# Mutational analysis of a nanobody designed against a Paraburkholderia NIPSNAP protein

Target, a NIPSNAP protein from Paraburkholderia: MFYELRTYICTPGRLHAVAERFEHPVLGIFHELGIQTIGFWTTEADSKSELIYLLKWNSEAERAEKMGAFLKDPRWLEAKLSSERDGPIVESFSAKTLTPTTFSALR

Starting nanobody (VHH), numbered sequentially along the chain: QVQLVESGGGLVQTGGSLRLSCAASGRTSSLLRMGWFRQAPGKEREFVSSISWKSGRTFYANSVKGRFTISRDNAKNTVYLQMNSLKAEDTAVYYCAALDDPFGTVGSEEDYVYWGQGTQVTVSS

Backbone model:
Amino acid sequence: MFYELRTYICTPGRLHAVAERFEHPVLGIFHELGIQTIGFWTTEADSKSELIYLLKWNSEAERAEKMGAFLKDPRWLEAKLSSERDGPIVESFSAKTLTPTTFSALR
Amino acid sequence: QVQLVESGGGLVQTGGSLRLSCAASGRTSSLLRMGWFRQAPGKEREFVSSISWKSGRTFYANSVKGRFTISRDNAKNTVYLQMNSLKAEDTAVYYCAALDDPFGTVGSEEDYVYWGQGTQVTVSS
């Protein structure tokens, strides 16, 4: 069991578009696939708009299977295409695998 | 919609160096990450290295850290893999790959949607 912290640096002025795409259709697809989301946050620092979210995985095999299915889901592919008609809305991303400490409330 | 073309493979002696190139063409503005995978005979394809299209942040498999360097030339839409201190175990077909999906990861081949044809690297003693 581990957590995955994902950070998106959004194209300037497009943070709202990234958030809307999560609301519809991404979170619905995540729910159907059983992808466990812990939370979603935004922040603004140094002229960057970021969307940050935390996922929980029981195993690497689960992550590969479920995220692999998500990446091929036609609803996601259409949403990506339509939201990015005027160019990408995410400039870059990072992903970190996290192991909870013994004192963490999220274990 | 994105085409990737590798070059620079060949035969080299143990301890030698090679530099692989991967030129991207087409809708390259959508790319988020490019990288290299390799497949040795009889083995599954494995991650070697990747670089973020915009930020230049790099990642390496443990087996190549300190020996291989990935870099990007933004003007040429080209990614390079400098391979130093080559060993027999580095013998493989090397594939350039790219992803354009922010839900992908840095090292999982299933997340890369564009692939080159591969270039052979053979390291002999």
């Amino acid at each position: 069991m581990f957590y995955e912290l994902r950070t998106y640096i959004c194209t300037p002025g497009r943070l709202h578009a990234v958030a809307e795409r999560f609301e519809h259709p991404v979170l619905g697809i995540f729910h159907e696939l059983g992808i466990q989301t812990i939370g979603f946050w935004t922040t603004e620092a140094d002229s960057k708009s970021e969307l940050i979210y935390l996922l929980k995985w029981n195993s690497e095999a689960e992550r590969a299977e479920k995220m692999g299915a998500f990446l091929k889901d036609p609803r996601w592919l259409e949403a990506k295409l339509s939201s990015e008609r005027d160019g990408p809305i995410v400039e870059s991303f990072s992903a970190k695998t996290l192991t909870p400490t013994t004192f963490s409330a999220l274990r | 919609q994105v085409q990737l073309v590798e070059s620079g493979g060949g035969l080299v002696q143990t301890g030698g160096s090679l530099r692989l190139s991967c030129a991207a063409s087409g809708r390259t503005s959508s790319l988020l990450r490019m990288g290299w995978f390799r497949q040795a005979p009889g083995k599954e394809r494995e991650f070697v290295s990747s670089i973020s299209w915009k930020s230049g942040r790099t990642f390496y498999a443990n087996s190549v850290k300190g020996r291989f360097t990935i870099s990007r030339d933004n003007a040429k839409n080209t990614v390079y893999l400098q391979m130093n201190s080559l060993k027999a175990e580095d013998t493989a077909v090397y594939y350039c790959a790219a992803l354009d999906d922010p839900f992908g990861t840095v090292g999982s081949e299933e997340d890369y949607v564009y692939w080159g044809q591969g270039t052979q690297v053979t390291v002999s003693s």

All structures and effects on binding described here were predicted computationally, and none was measured.

## 1. F103V

For binding to the target, F103V was predicted to be very harmful. In the starting design, which served as the first parent sequence, F103 of the nanobody's CDR3 lay among the target's F22, V26, F30, Y53, M67, F70 and W76. With valine, no reliable complex could be modelled. The small side chain presumably left much of this aromatic, hydrophobic pocket empty.

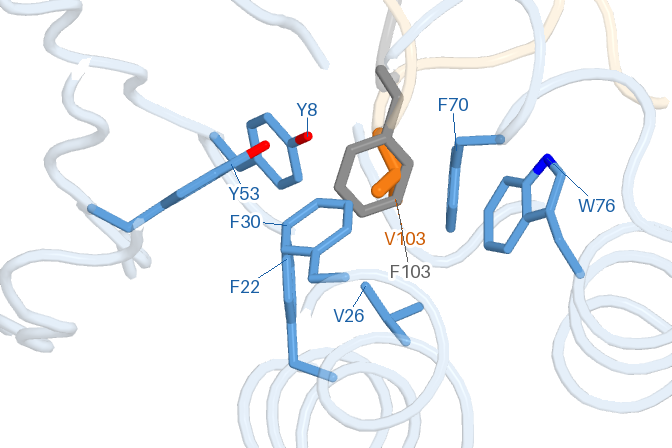
The F103V site, with the old side chain in gray, the new one in orange and target residues, including F22, F30, F70 and W76, in blue. Each close-up shows one of several predicted models, with close polar atoms joined by dashes; a bond that most other predictions lack is treated as absent in the text.

## 2. F103W

Relative to the parent sequence, F103W was expected to bind far worse. Tryptophan preserved the aromatic character of this CDR3 position, yet it too gave no dependable pose. Its fused rings may have been too bulky for the space enclosed by the target's F22, F30, F70 and W76, suggesting that the pocket selected for shape as well as hydrophobicity.

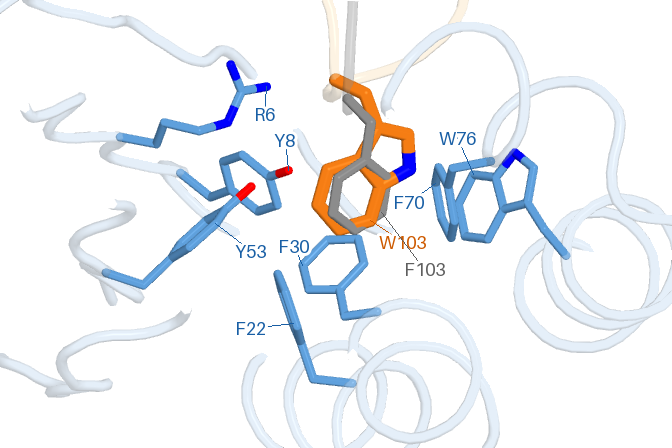
F103W shown with target residues including F22, F30, Y53, F70 and W76.

## 3. D100E/P102W

According to the prediction, the D100E/P102W variant bound much worse than the parent sequence. Both positions lay in CDR3. D100 had formed a backbone hydrogen bond with the target's K80, while P102 had formed backbone hydrogen bonds with the target's R6 and Y8 and rested against Y8, W76 and V90. The variant could not be placed with confidence, and this candidate alone did not show which mutation was responsible.

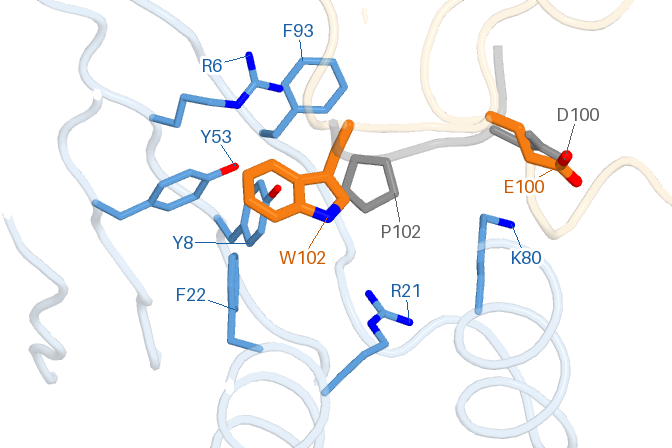
D100E/P102W laid onto the earlier design's pose, with target residues including R6, Y8 and K80.

## 4. D100E

For predicted binding, D100E alone was essentially inconsequential, and it was not retained. Glutamate kept the backbone hydrogen bond to the target's K80, although the nanobody's neighbouring D101 ceased to pack against that lysine. This tolerance pointed to P102W as the likely cause of the preceding result. Tryptophan would both crowd the site and remove the proline's constraint on the loop.

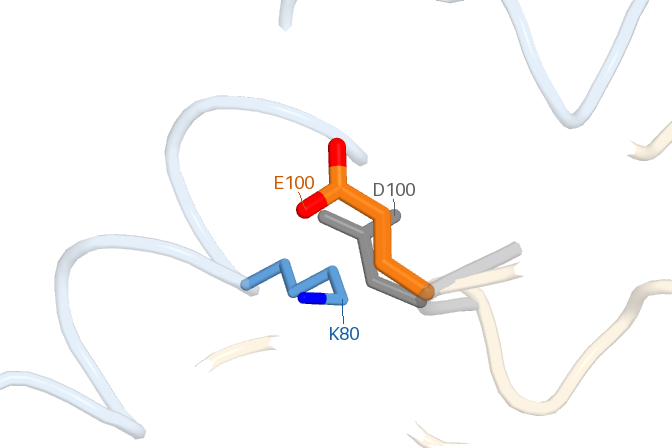
D100E beside the target's K80.

## 5. L99Y

Compared with the parent sequence, L99Y probably bound worse, as modelled. Tyrosine at this CDR3 position lay against the target's F93, as leucine had, but the nanobody's F103 lost contact with the target's Y53. The larger ring thus gained no new partner and may have disturbed the seating of the loop in the pocket.

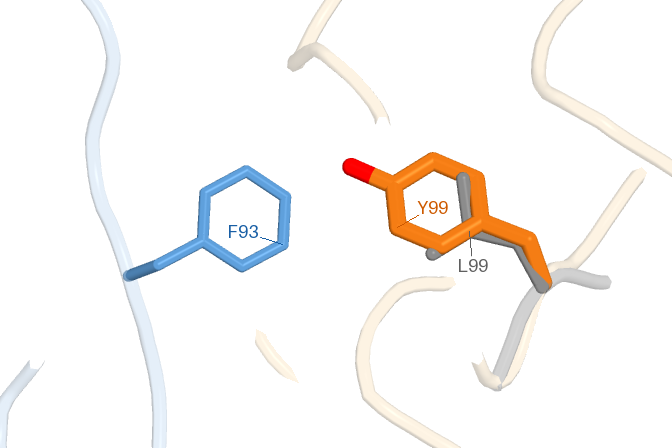
L99Y beside the target's F93.

## 6. S55G/S108M

The prediction had the S55G/S108M variant binding better than the parent sequence, which it replaced. Position 55, in CDR2, made no persistent contact with the target as either serine or glycine. In CDR3, S108 had only grazed the target's E60 and R63, whereas methionine packed against A64 on the same helix. Meanwhile, the nanobody's P102 lost its contact with the target's W76. The added nonpolar contact was a plausible source of the gain, but an effect of glycine on CDR2 conformation could not be excluded.

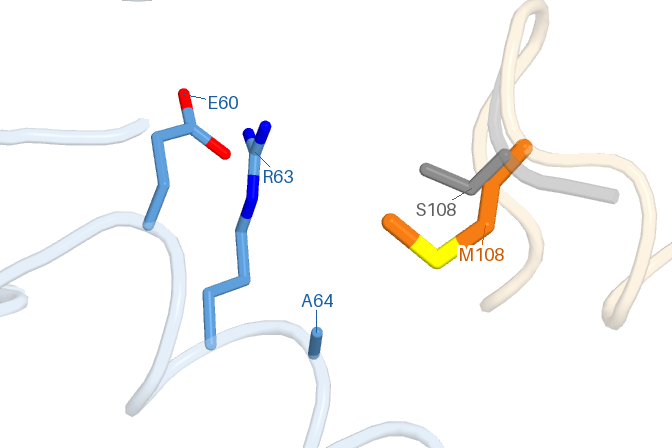
S108M with the target's E60, R63 and A64.

## 7. F103Y

For binding to the target, F103Y was computed to be strongly detrimental. Tyrosine still occupied the pocket and additionally touched the target's Y8. However, it lost the packing against the target's Y53 and a backbone hydrogen bond to R6 that F103 made in the current parent sequence. The extra hydroxyl was probably hard to accommodate, since burying a polar group without a hydrogen-bonding partner is costly and even a small addition can displace a closely fitted ring.

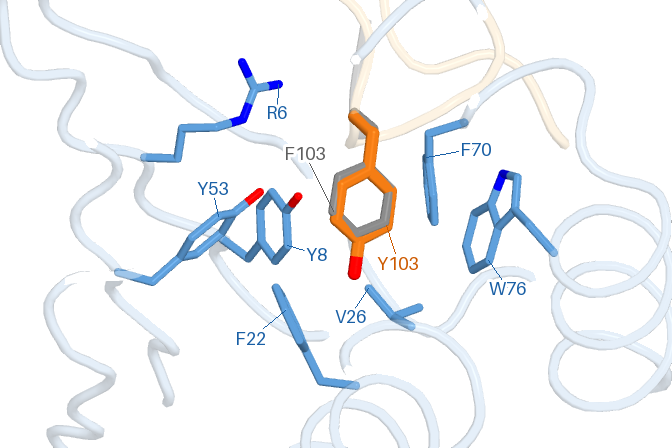
F103Y among target residues including R6, Y8, F22, Y53 and W76.

## 8. S29R/D101S

Relative to the parent sequence, S29R/D101S was expected to bind worse. In CDR1, S29 had brushed the target's P88, and arginine made similarly marginal contact with R85 and P88. In CDR3, D101 had packed against the target's L71, W76 and K80 and hydrogen-bonded to W76, whereas serine kept only glancing contacts. New packing of the nanobody's D100 on the target's K80, and a salt bridge from its D111 to the target's R63, did not compensate. The loss of the D101 interactions seemed the likelier cause, although neither mutation was tested alone.

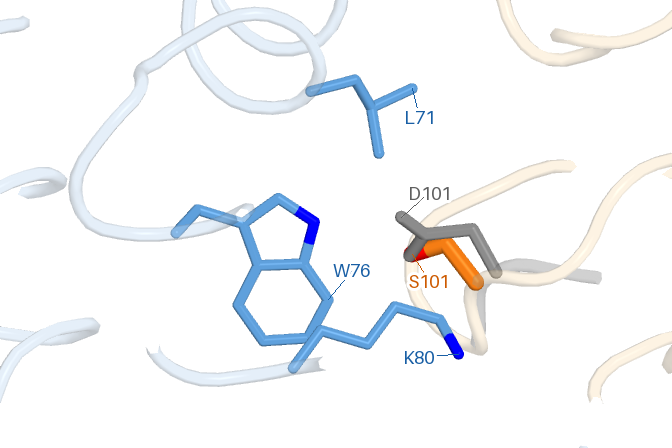
D101S with the target's L71, W76 and K80.

## 9. T105D

According to the prediction, the T105D variant bound better than the parent sequence, and the mutation was carried forward. T105, in CDR3, had made only slight contact with the target's R6. Aspartate packed against the target's R63 and formed a salt bridge with it, while the nanobody's adjacent V106 came to rest on the target's F93. These gains apparently outweighed any repulsion from the target's nearby E60.

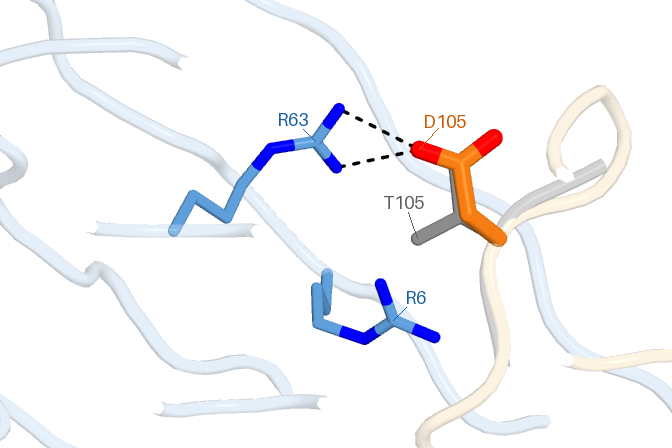
T105D with the target's R6 and R63.

## 10. R57K/G104N

For modelled binding, R57K/G104N was very harmful. R57, in CDR2, had lain against the target's S94, and G104, in CDR3, had formed a backbone hydrogen bond with the target's R6. No trustworthy pose was obtained for the variant. Lysine conserved the charge at position 57, whereas asparagine introduced a side chain immediately after the buried F103. The latter was chemically the more suspect change, but the two effects were not separated.

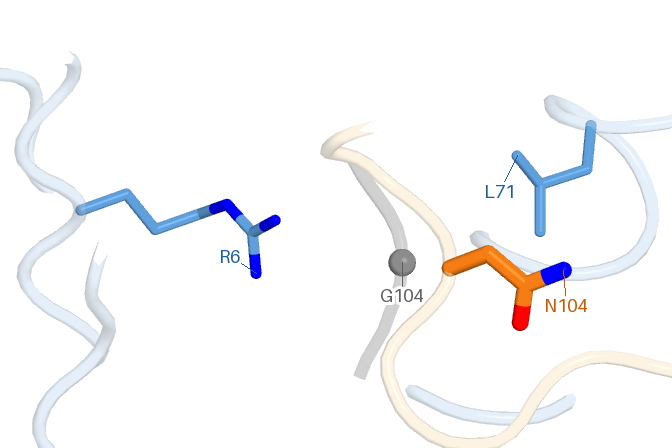
G104N with the target's R6 and L71.

## 11. D111M

Against the parent sequence, D111M was predicted to bind worse. D111, in CDR3, had packed on the target's L71, and methionine reached both L71 and M67. Although a nonpolar side chain appeared well suited to these partners, the broader contact brought no benefit. The contacts did not explain the outcome.

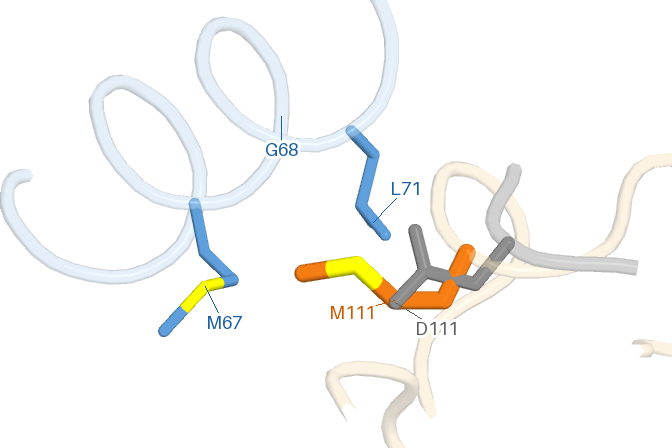
D111M with the target's M67, G68 and L71.

## 12. G104P

In the prediction, the G104P variant bound far worse than the parent sequence. Glycine's backbone hydrogen bond to the target's R6 gave way to a complex that could not be modelled reliably. Proline lacks an amide hydrogen and restricts the backbone severely. Taken with R57K/G104N, the result suggested that this part of CDR3 needed the conformational freedom of glycine, its lack of a side chain, or both.

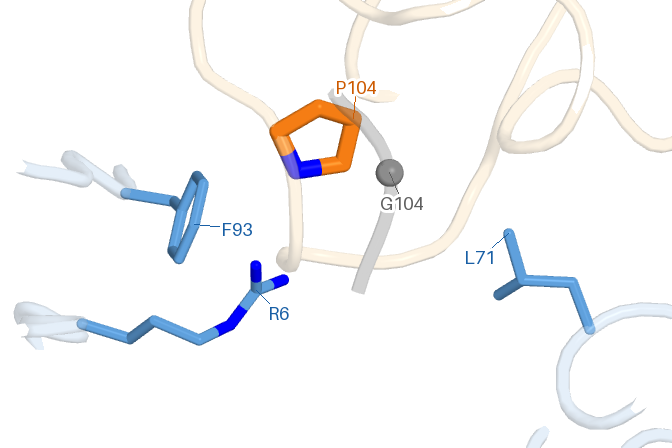
G104P with the target's R6, L71 and F93.

## 13. M34V/K54R

For binding to the target, M34V/K54R was predicted to be beneficial, and both mutations entered the parent sequence. Position 34, in CDR1, had no sustained target contact before or after the change. In the preceding parent, K54 of CDR2 had only skimmed the target's E91 and S92. Arginine packed against E91 and hydrogen-bonded to its backbone, probably helped by the reach of the guanidinium group. An indirect contribution from V34 remained possible.

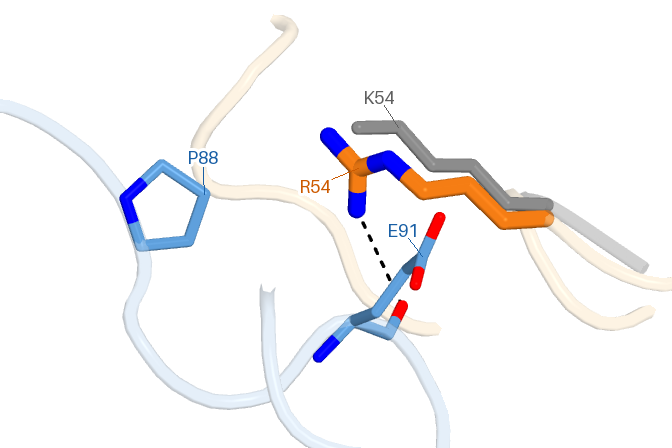
K54R with the target's P88 and E91.

## 14. S29A/L32V

Relative to the parent sequence, S29A/L32V was expected to bind much worse. Both CDR1 residues kept their partners, with A29 scarcely reaching the target's P88 and V32 still lying against F93. In CDR3, D101 exchanged packing on the target's K80 for a salt bridge, and D105 was no longer close to the target's E60. These changes did not account for so large a decline. Valine may have covered F93 less well than leucine, but S29A could also have contributed.

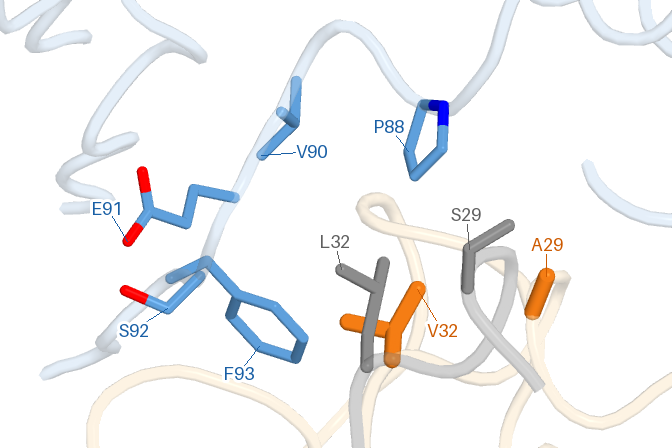
S29A/L32V with target residues including P88, V90 and F93.

## 15. F103W/G104E

According to the prediction, the F103W/G104E variant bound far worse than the parent sequence. The mutations replaced both the CDR3 phenylalanine in the hydrophobic pocket and the glycine bonded to the target's R6, and no credible pose resulted. Because F103W alone had behaved the same way in an earlier parent, little could be inferred about G104E, except that a negative charge introduced near R6 did not rescue the complex.

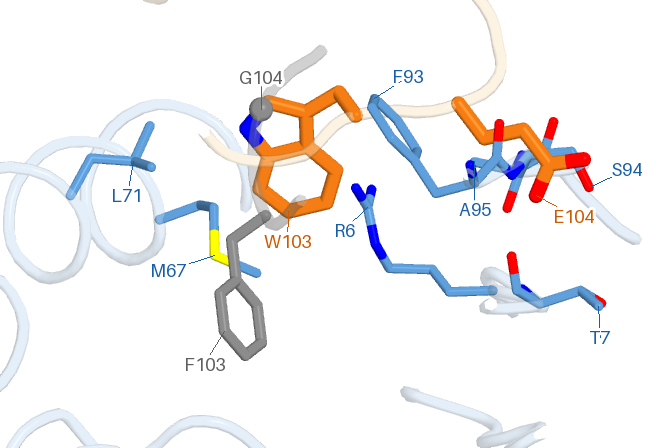
F103W/G104E laid onto the earlier design's pose, with target residues including R6, M67, L71 and F93.

## 16. D101E

For predicted binding, D101E was strongly harmful. Glutamate preserved the packing against the target's L71, W76 and K80 and the hydrogen bond to W76, and it added a salt bridge to K80. The rest of CDR3 changed, however. F103 gained a contact with the target's L71 and a backbone hydrogen bond to R63, but D105 lost its salt bridge to R63 and approached the target's like-charged E4, and V106 left the target's F93. One additional methylene may therefore have shifted the loop, at a cost exceeding the local gain.

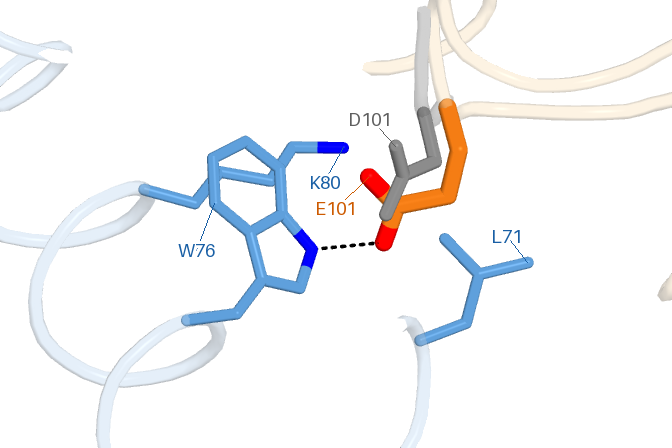
D101E with the target's L71, W76 and K80.

## 17. R33V

Compared with the parent sequence, R33V probably bound better, as modelled, and it became the new parent. R33, in CDR1, had made little contact with the target's F93. Valine packed against this ring, joining the nanobody's L32, L99 and V106. A compact nonpolar residue presumably suited the aromatic surface better than a long, charged one.

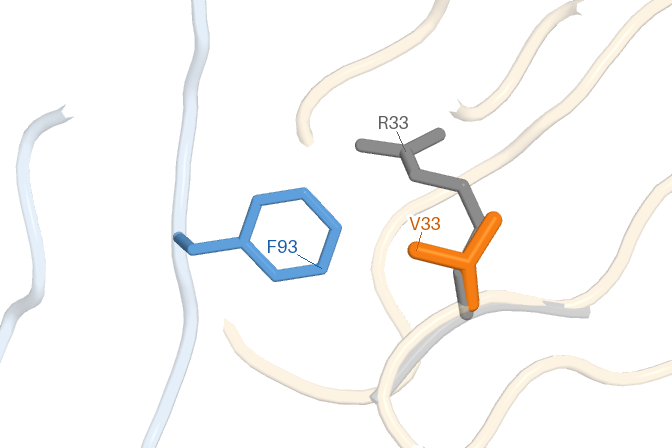
R33V beside the target's F93.

## 18. R54A

The prediction had the R54A variant binding worse than the parent sequence. Alanine at this CDR2 position still touched the target's E91 but could not reproduce arginine's hydrogen bond to its backbone. This supported a real contribution from arginine in M34V/K54R, probably through that bond.

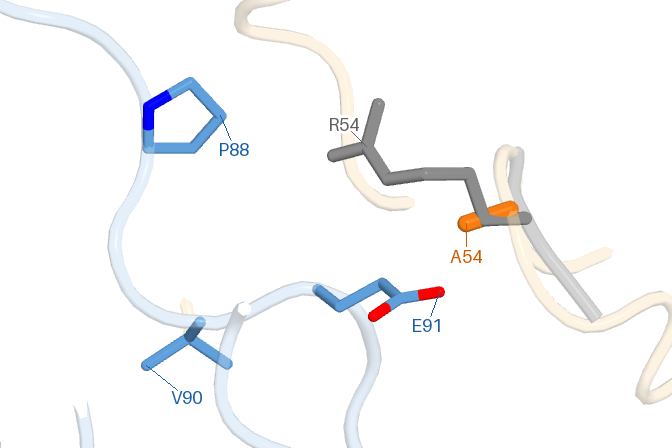
R54A with the target's P88, V90 and E91.

## 19. D101F/F103T

For binding to the target, D101F/F103T was computed to be very harmful. In CDR3, F101 packed against the target's M67, F70, L71 and W76 but lacked aspartate's hydrogen bond to W76. T103 gave up the pocket contacts and hydrogen-bonded to the target's R63 instead.

The nanobody also shifted on the target. Its R27 met the target's L81, and its S30 and D100 made new contacts with the target's K80. In exchange, its R54 and P102 lost their hydrogen bonds to the target's E91 and R6, respectively, and its R57 left S94. A phenyl ring at position 101 apparently could not substitute for one at 103, although the individual effects were not resolved.

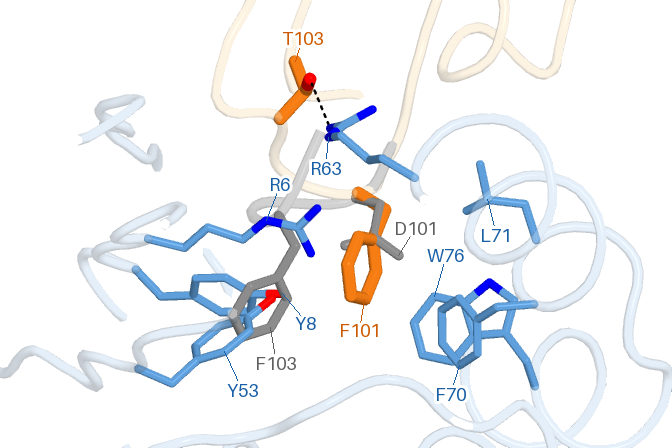
D101F/F103T with the old binder laid onto the new pose, shown with target residues including R63, F70, L71 and W76.

## The final design and the preferences of the target

The best design was the candidate obtained with R33V. It carried R33V/M34V/K54R/S55G/T105D/S108M, had a confidently modelled interface and was predicted to bind far better than the starting nanobody.

Final sequence: QVQLVESGGGLVQTGGSLRLSCAASGRTSSLLVVGWFRQAPGKEREFVSSISWRGGRTFYANSVKGRFTISRDNAKNTVYLQMNSLKAEDTAVYYCAALDDPFGDVGMEEDYVYWGQGTQVTVSS

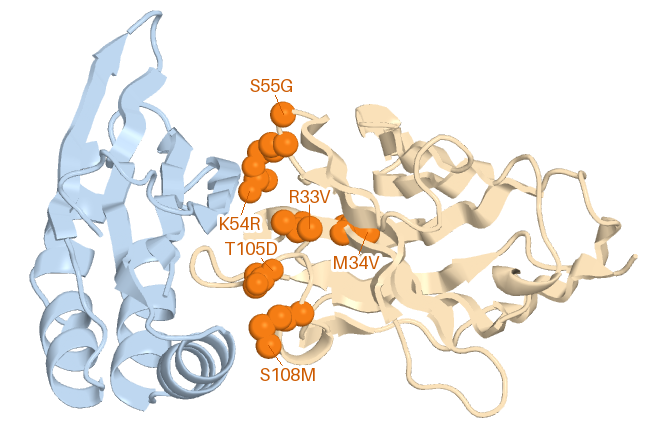
The final complex, with the target in pale blue, the nanobody in pale orange and side chains that differ from the start as orange spheres.

The predictions favoured leaving the centre of CDR3 intact. The interface rested on the nanobody's F103, in the pocket formed by the target's F22, V26, F30, Y53, M67, F70 and W76. Around it, the preferred residues were a short aspartate at 101 to hydrogen-bond with the target's W76, proline at 102 against Y8 and V90, and glycine at 104, with the backbone of the last two engaging the target's R6. Position 100 accepted either acidic residue.

The predicted gains came from the surroundings of this core. The target's F93 favoured aliphatic partners, supplied by the nanobody's L32, V33, L99 and V106. The target's R63 favoured aspartate at 105, and the backbone of its E91 favoured arginine at 54. The separate value of V34, G55 and M108 remained uncertain, and none was a steady contact in the final complex.

The predictions argued against smaller, larger or more polar residues at 103, replacement of G104, lengthening of D101, and probably added bulk at 102. They also disfavoured tyrosine at 99, alanine at 54 and methionine at 111. An additional salt bridge or hydrophobic contact was not sufficient in itself, and the favoured candidates added interactions while preserving the fit of F103 in its pocket.